# Substitutions in an antibody Fv against a Nocardia carrier domain

The starting design is an antibody Fv that sits across acidic and hydrophobic surfaces of a carrier domain-containing protein from Nocardia. All structures and binding effects described here are computed, not measured.

Target sequence: MRDFELDDLSRLYRACEGADVDLTDKTLDEPFAELGLDSLATIELAERIQREWHVRIPMLLPNETVEILRTPRLALQYVNKLLAAAHEQQ

Starting design: VH: EVQLVESGGGLVKPGGSLRLSCAASGFTFKDYAMHWVRQTPEKRLEWVATITSYRGRTYFPDSVKGRFTISRDNAKNSLYLQMNSLRAEDTAVYYCARDHAPGSYRFFGYMLVWGQGTTVTVSS VL: DIVMTQTPLSLSVTPGQPASISCKSSQRLDVMPGISLLNWYLQKPGQSPQLLIYYASNRASGVPDRFSGSGSGTDFTLKISRVEAEDVGVYYCMQTLRMKRTFGGGTKVEIK

Computed backbone of the complex, before any changes:
């Protein structure tokens, strides 16, 4: 499977309610909460990624130190890490 | 040691304008999303504005959208609410509030630190 | 909008007795198993609101263990096991599931 790229993330993000910003290199380090996603929409983004890219994203914890999909950069890095791990298991 | 102190409330006629200020201390102000919440005379609490930490994006409910503007001055550790075209239903105690965590985490957080409030009365 | 409905509107409680406050939301507040985006605040007389409980059941720092929160989905409860004089005030629930945060109408707790 090819790498998860910004265009892939942008399409999935744009499908979420409240998505009102074009994702670009300038927005890579902005939290999704500052890019218009409320709490429910953030969960929907994670589920869309899992469904389309066949990855399992760990359960979100209630504390604020869980940063797996907080920003576009972290999302790209983490999903690609999961894809790489899946290839090794083959 | 974390403090928020509101000011600028007062009596104003319908259609008038008022600017509220919130002075912050005891934390790294620029790292937190900030909010305004009002409490009506009937003691209902209503969220009225948010400004984000990273690029200062702003959010409002429909009831005040287009009439209220939220801004921040990170160099002065200050938050502002500009209220225009005021109506009687805008009469409330206005609270400045800080989000629970820096950087607006994945889940919208609860408002953890609240100021003492400033009273706005809109009447003829 | 997510409508938050609190009952009762007021309570008069003998000191040392328990109190229970209900909050019902117009839609589910669960984002995943064990995580509901429902918070409780107390506003003591003459003070601003202060956080008691976050994510339905977690006590905020400094909150006594006589306060407990429970519930999931659309039905939530705040309990005070033994009401003390300092617990007097108005209790509010609040949801953070959607961008527009909404509060319950409040429950006034008094000592009789």
């Amino acid at each position: 499977m090819r790498d998860f790229e910004l265009d892939d993330l942008s399409r999935l993000y744009r499908a979420c309610e409240g998505a009102d910003v074009d994702l670009t290199d300038k927005t890579l380090d902005e939290p999704f909460a500052e890019l218009g996603l409320d709490s429910l929409a953030t969960i929907e983004l994670a589920e869309r990624i899992q469904r389309e890219w066949h990855v399992r994203i760990p359960m979100l914890l209630p504390n604020e130190t869980v940063e797996i999909l907080r920003t576009p950069r972290l999302a790209l890095q983490y999903v690609n890490k999961l894809l790489a791990a899946a290839h090794e298991q083959q | 040691e974390v403090q928020l102190v509101e000011s600028g409330g007062g009596l104003v006629k319908p259609g008038g304008s008022l600017r509220l200020s919130c002075a912050a201390s005891g934390f790294t102000f620029k790292d937190y999303a900030m909010h305004w919440v009002r409490q009506t005379p009937e003691k209902r609490l209503e969220w009225v504005a948010t400004i984000t930490s990273y690029r200062g994006r702003t959010y409002f409910p429909d009831s005040v959208k287009g009439r209220f503007t939220i801004s921040r001055d990170n160099a002065k550790n200050s938050l502002y609410l500009q209220m225009n075209s005021l109506r009687a239903e805008d009469t409330a105690v206005y609270y400045c509030a800080r989000d629970h965590a820096p950087g607006s985490y994945r889940f919208f957080g609860y408002m953890l630190v609240w100021g003492q409030g400033t009273t706005v009365t809109v009447s003829s | 909008d997510i409508v938050m409905t609190q009952t009762p509107l007021s309570l008069s409680v003998t000191p040392g007795q328990p109190a229970s406050i209900s909050c019902k939301s117009s839609q589910r507040l669960d984002v995943m198993p064990g995580i509901s985006l429902l918070n409780w605040y107390l506003q003591k007389p003459g003070q601003s609101p202060q956080l008691l409980i976050y994510y339905a059941s977690n006590r905020a720092s400094g909150v006594p263990d006589r306060f407990s929160g429970s519930g999931s989905g659309t039905d939530f409860t705040l309990k005070i096991s033994r009401v003390e004089a300092e617990d007097v005030g108005v209790y509010y629930c609040m949801q953070t599931l959607r961008m527009k945060r909404t509060f319950g109408g409040g429950t006034k707790v008094e000592i009789k």

Numbering is sequential along each chain. Binder residues are always marked heavy or light, and all others belong to the target. CDR-H2 gathers around Glu30 and Glu34, while CDR-L3 meets Glu17, Asp38, Ser39 and Leu40. CDR-H3 lies over a surface that includes Thr42 and Ile43, and CDR-L1 reaches Met59, Leu60 and Pro62. Each candidate is made from the best design so far and compared with it.

## CDR-H3 and the neighboring light-chain loops

Candidate 1 has arginine in place of heavy Tyr105, which grazes Ala33, and tyrosine in place of heavy Arg106, which rests on Thr42. The pair is predicted to be harmless. The tyrosine keeps Thr42 and adds Leu61 and Val66, but the arginine only skims the target and light Met32 loses Leu60, so gains and losses may cancel.

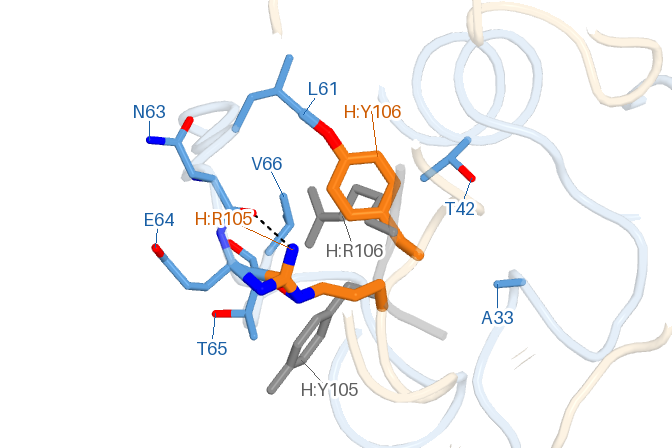
Arginine in place of heavy Tyr105 and tyrosine in place of heavy Arg106, with old side chains gray, new ones orange, and target residues including Thr42, Leu61 and Val66 blue. These views use one predicted model apiece and draw its polar contacts as dashes; the text goes by what most predictions agree on, which may be fewer bonds.

Candidate 2 puts phenylalanine in place of heavy Arg106, on Thr42, and serine in place of light Met32, on Met59 and Leu60. Predicted binding is about the same. In a shifted pose, the phenylalanine meets Ala33 and the short serine hardly reaches either hydrophobic residue. A new salt bridge from heavy Arg57 to Asp20 may compensate.

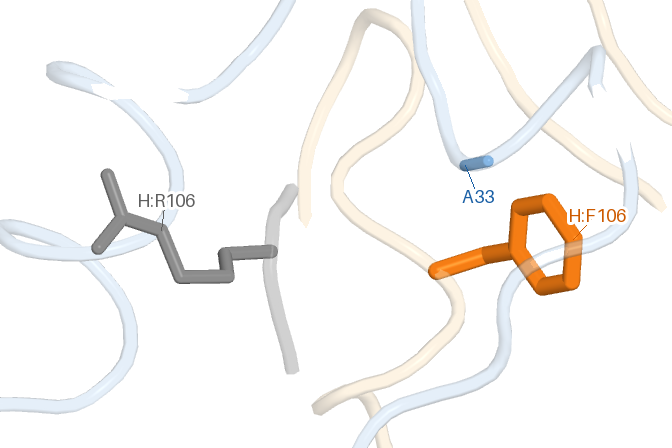
Phenylalanine in place of heavy Arg106 near Ala33, with the old binder overlaid on the new pose.

Candidate 3 carries histidine in place of heavy Tyr105, which brushes Ala33, and isoleucine in place of light Leu97, which lies against Leu40 and hydrogen-bonds to the backbone of Ser39 and Leu40. The result is computed to be neutral. The histidine bonds to Glu67, while heavy Ser104 leaves Glu34. The isoleucine preserves the leucine's contacts, probably because main-chain bonds tolerate a similar aliphatic side chain.

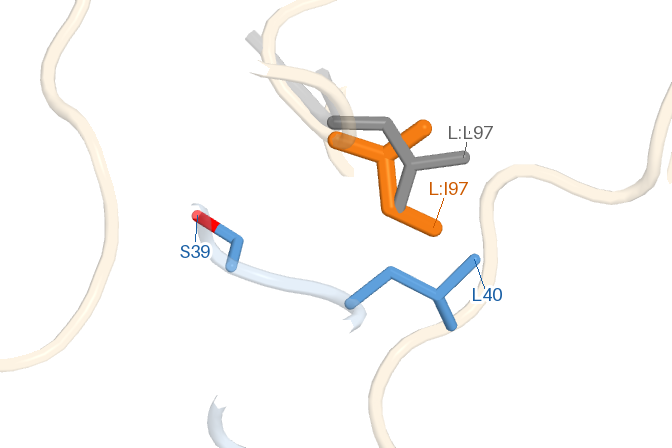
Isoleucine in place of light Leu97, beside Ser39 and Leu40.

## CDR-H2, CDR-L3 and the acidic surface

Candidate 4 has aspartate in place of heavy Tyr54, which lies on Glu30 and Glu34, and tryptophan in place of light Met32, on Met59 and Leu60. It underperforms in silico. The pose moves, the tryptophan settles on Ile43 and Met59, and the aspartate sits close to Glu34. Repulsion between carboxylates is a plausible cause, although the bulky tryptophan may also contribute.

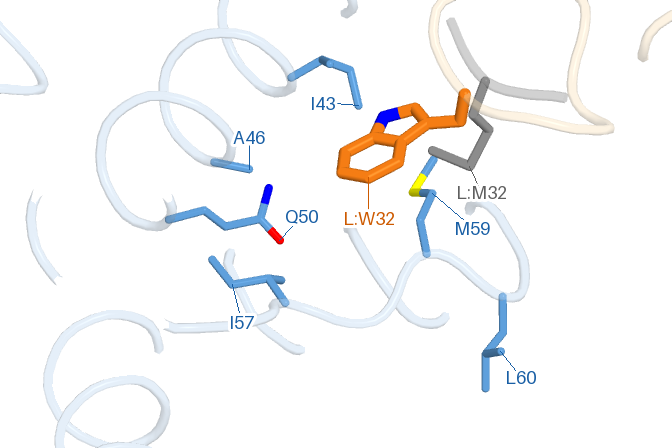
Tryptophan in place of light Met32, near Ile43, Met59 and Leu60.

Candidate 5 places lysine in place of heavy Tyr54, again over Glu30 and Glu34. The substitution is predicted to be harmless. The lysine bonds to the backbone of Asp29 and contacts Pro31 and Glu34. Positive charge should suit this patch, but heavy Arg57 trades its Glu30 salt bridge for one with Asp20, suggesting a rearrangement with little net gain.

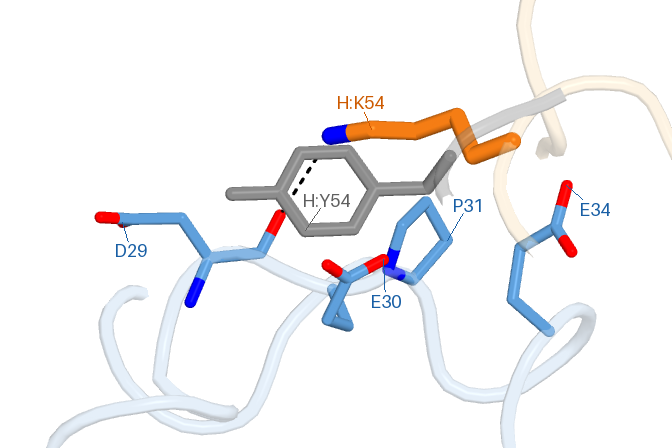
Lysine in place of heavy Tyr54, with Asp29, Glu30, Pro31 and Glu34.

Candidate 6 combines arginine in place of heavy Thr52, which touches Glu34, with lysine in place of heavy Arg55, which pairs with Glu30 and bonds to the backbone of Lys26. The combination is predicted to impair binding. No reliable pose emerges, so contacts cannot explain the result. One possibility is that arginine is too large for the threonine's site.

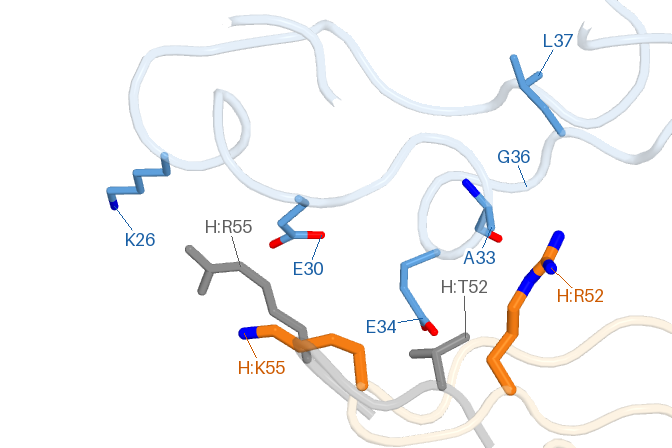
Arginine in place of heavy Thr52 and lysine in place of heavy Arg55, with Lys26, Glu30 and Glu34.

Candidate 7 has histidine in place of heavy Arg55, the partner of Glu30 and Lys26. It performs about as well as the starting design in silico. The histidine lies against Glu30 and hydrogen-bonds to it, suggesting that a polar contact can stand in for the salt bridge in this pose.

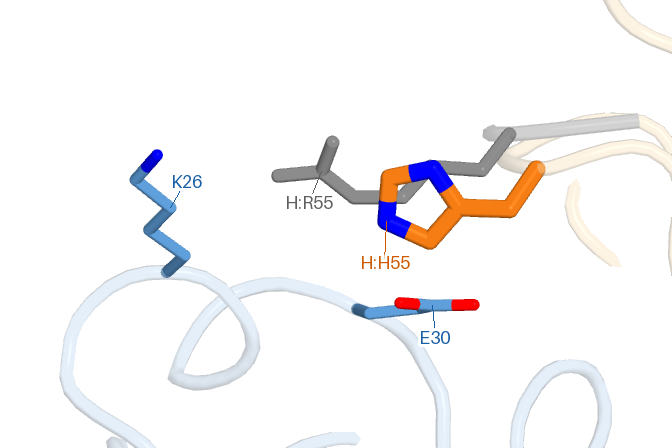
Histidine in place of heavy Arg55, near Lys26 and Glu30.

Candidate 8 puts glutamine in place of light Arg98, which forms salt bridges with Glu17 and Asp38 and rests on Leu40. This is computed to be unfavorable. The binder can no longer be placed with confidence. Since neutral glutamine cannot form salt bridges, the loss of charge pairing is the likely cause.

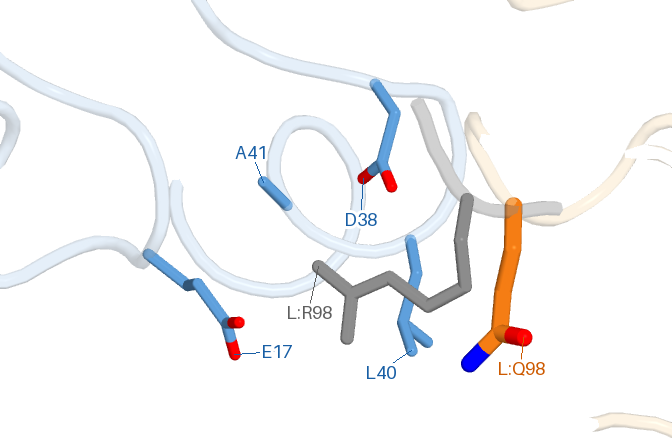
Glutamine in place of light Arg98, with Glu17, Asp38 and Leu40.

Candidate 9 carries arginine in place of heavy Tyr54, on Glu30 and Glu34, and glutamate in place of light Leu37, which just reaches Ser39. Predicted binding hardly changes. The glutamate hydrogen-bonds to Ser39, and the arginine forms a salt bridge with Glu30. Heavy Arg55 loses its own bridge to Glu30, which may offset the gains.

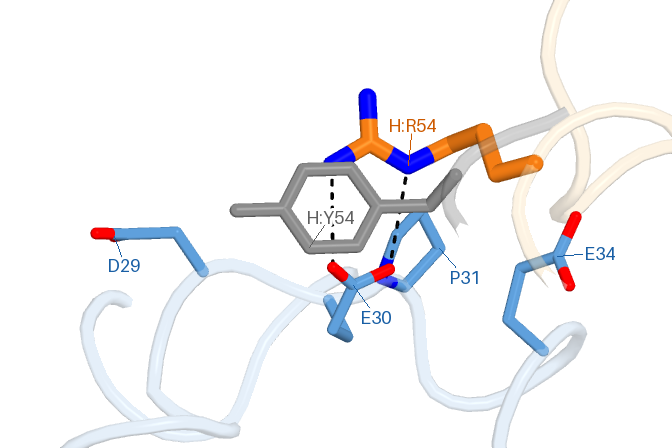
Arginine in place of heavy Tyr54, near Glu30, Pro31 and Glu34.

## The Thr42 surface and the contacts around Glu34

Candidate 10 has phenylalanine in place of heavy Arg57, which touches Val21 and pairs with Glu30, and methionine in place of heavy Arg106, on Thr42. The pair is computed to be neutral, leaving the starting design as the best design so far. The phenylalanine covers Val21, Glu34 and Leu35, and the methionine meets Thr42 and Met59. The added packing may balance the lost salt bridge.

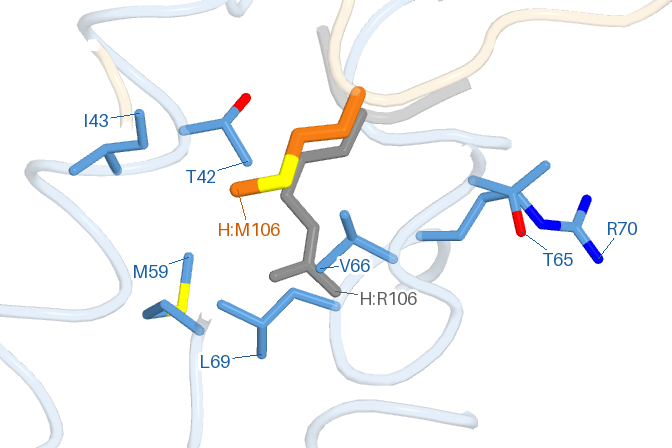
Methionine in place of heavy Arg106, near Thr42, Ile43 and Met59.

Candidate 11 introduces isoleucine in place of heavy Phe107, which lies on Ser39 and Ile43, and asparagine in place of light Met99, which touches Gly36 and bonds through its backbone to Asp38. Together they are predicted to improve binding, and both are carried forward. The pose shifts, bringing the isoleucine onto Thr42 and Arg70 and the asparagine against Asp38, while heavy Arg55 gains contact with Glu34. The smaller side chains may let the Fv seat more favorably, but neither can be credited alone.

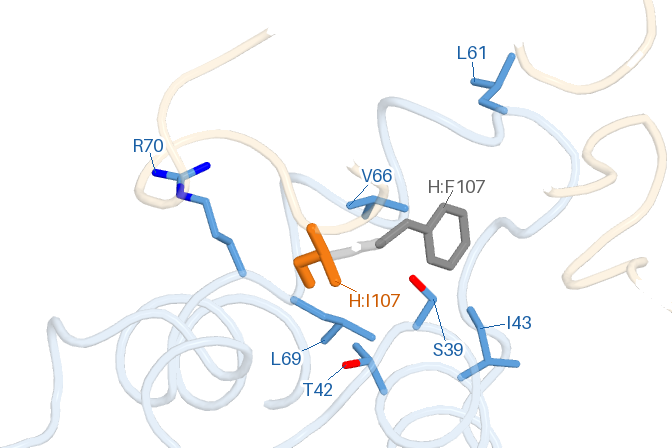
Isoleucine in place of heavy Phe107, with Ser39, Thr42, Ile43 and Arg70.

Candidate 12 has arginine in place of heavy Tyr54, now resting on Glu34, and isoleucine in place of heavy Met111, which has no persistent target contact. It outperforms the best design so far in silico, and both substitutions are kept. The arginine pairs with Glu30 and lies along Pro31 and Glu34, while heavy Arg55 gives up its Glu30 bridge and gains Leu35 and a bond to the Glu34 backbone. The isoleucine stays off the target. Because the same arginine brings no gain in candidate 9, the difference may reflect the altered pose or the accompanying substitutions.

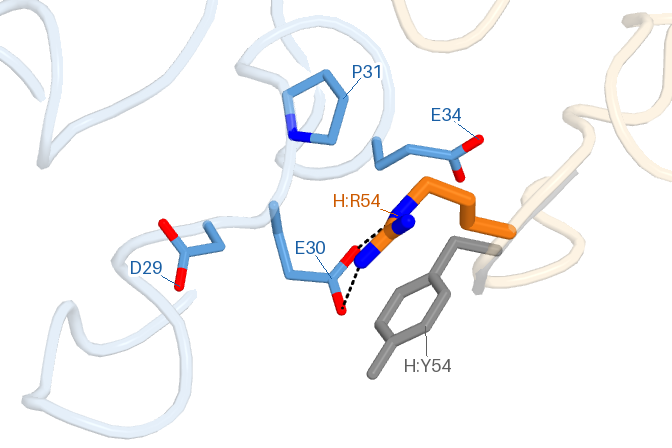
Arginine in place of heavy Tyr54, with Asp29, Glu30, Pro31 and Glu34.

Candidate 13 puts arginine in place of heavy Tyr59, which skims Ala33 and Gly36, and alanine in place of light Ile35, which contacts Leu61. The pair is predicted to be harmful. The arginine bonds to the backbone of Gly36, but the alanine scarcely reaches Leu61, and heavy Arg55 loses its bond to the Glu34 backbone. Reduced hydrophobic packing may outweigh the new bond, though the two substitutions are not separated.

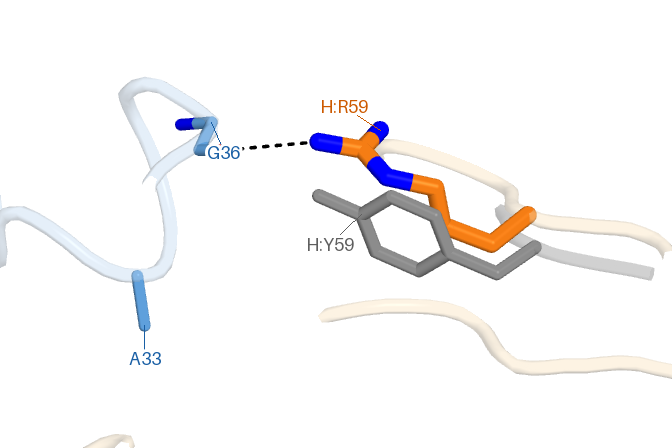
Arginine in place of heavy Tyr59, beside Ala33 and Gly36.

Candidate 14 has alanine in place of heavy Ser53, which hydrogen-bonds to Glu34 through both backbone and side chain. The substitution is predicted to be harmless and is not retained. Alanine keeps the backbone bond, so the hydroxyl appears dispensable, perhaps because neighboring residues also hold Glu34.

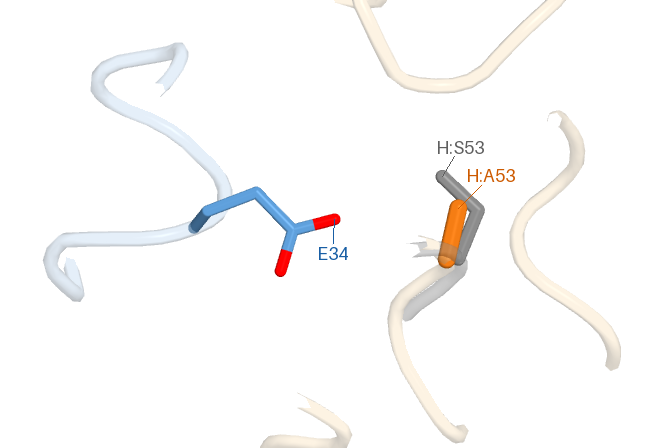
Alanine in place of heavy Ser53, beside Glu34.

Candidate 15 combines tyrosine in place of heavy Arg55, which contacts Glu30, Glu34 and Leu35, with serine in place of heavy Arg57, which pairs with Asp20 and touches Glu34 and Gly36. It is computed to be strongly unfavorable. No dependable pose remains to explain why. Each arginine is replaceable in the earlier pose (candidates 7 and 10), so either losing both charges is too costly or the current pose relies on them more.

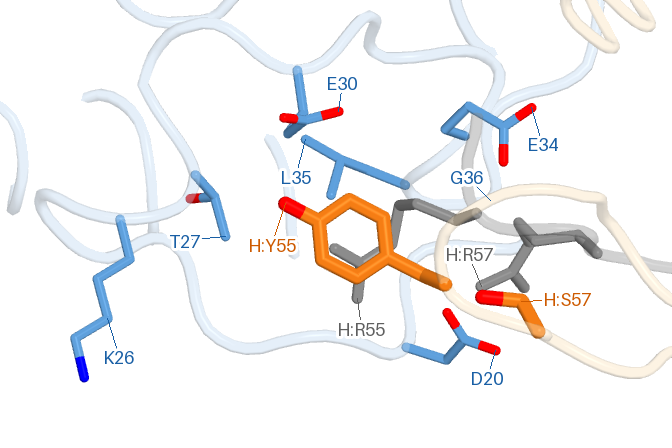
Tyrosine in place of heavy Arg55 and serine in place of heavy Arg57, with Asp20, Glu30 and Glu34.

## CDR-L3 and CDR-L1

Candidate 16 has asparagine in place of both light Thr96, which grazes Ser39, and light Arg98, which bridges Glu17 and Asp38 and lies on Leu40. It underperforms by a wide margin in silico. Light Asn96 still grazes Ser39, but light Asn98 retains only a marginal contact with Asp38. Together with candidate 8, this points to the missing arginine as the likely cause.

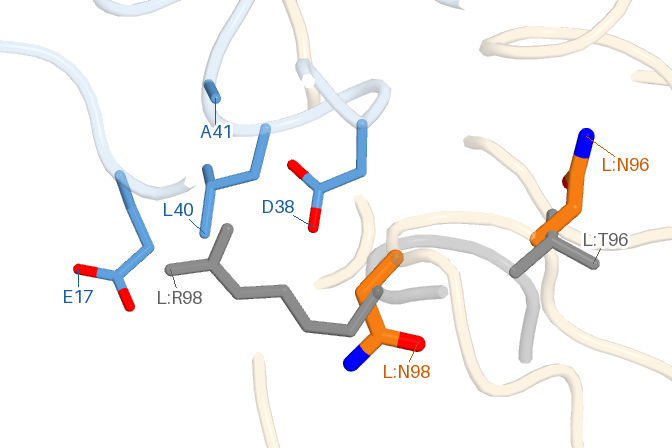
Asparagine in place of light Thr96 and light Arg98, with Glu17, Asp38 and Leu40.

Candidate 17 puts arginine in place of light Gly34, which makes no lasting contact with the target. The substitution is predicted to be helpful and is kept. The arginine has no steady partner either, although heavy Phe108 gains Pro62 and Thr65, and light Met32 gains Thr65 as heavy Arg106 loses it. Direct contacts do not explain the benefit, which might come from a less flexible loop or longer-range attraction to the acidic target.

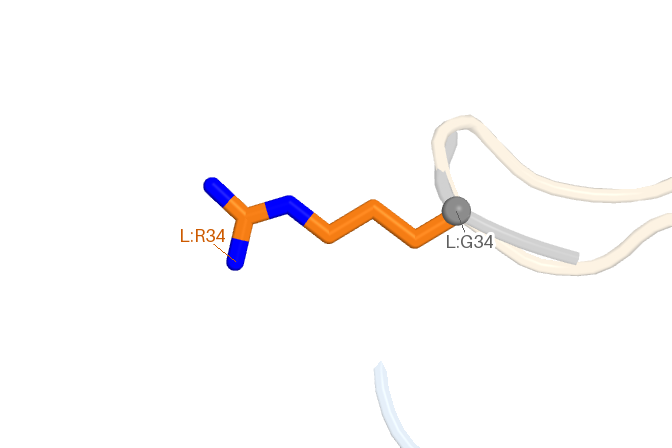
Arginine in place of light Gly34, with no target residue near enough to be drawn.

## The interface as a whole

Candidate 17 is the best design overall and far outperforms the starting design in silico, with a confidently predicted interface. It carries heavy Arg54, heavy Ile107, heavy Ile111, light Arg34 and light Asn99.

Final design: VH: EVQLVESGGGLVKPGGSLRLSCAASGFTFKDYAMHWVRQTPEKRLEWVATITSRRGRTYFPDSVKGRFTISRDNAKNSLYLQMNSLRAEDTAVYYCARDHAPGSYRIFGYILVWGQGTTVTVSS VL: DIVMTQTPLSLSVTPGQPASISCKSSQRLDVMPRISLLNWYLQKPGQSPQLLIYYASNRASGVPDRFSGSGSGTDFTLKISRVEAEDVGVYYCMQTLRNKRTFGGGTKVEIK

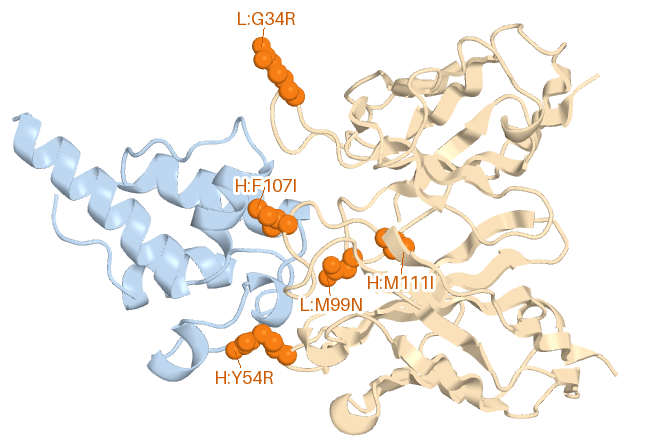
The final complex, with the target pale blue, the binder pale orange and side chains that differ from the start as orange spheres.

The predictions favor positive charge facing the target's acidic residues. The clearest case is light Arg98, which bridges Glu17 and Asp38. In CDR-H2, heavy Arg54 pairs with Glu30 and heavy Arg57 with Asp20, while heavy Arg55 and the loop's backbone hold Glu34. Main-chain bonds leave some latitude, with alanine tolerated in place of heavy Ser53 and isoleucine in place of light Leu97.

On the adjoining nonpolar surface, the favored design uses hydrophobic side chains: heavy Ile107 on Thr42, Val66 and Leu69, heavy Phe108 on Ile43, Pro62, Thr65 and Val66, and light Met32 and light Ile35 along the stretch from Met59 to Pro62.

The predictions argue most directly against a neutral amide in place of light Arg98. With less certainty, since the evidence comes from paired substitutions, they also disfavor an acid next to Glu34, a bulky residue in place of heavy Thr52, shortening light Ile35, and removing heavy Arg55 and heavy Arg57 together.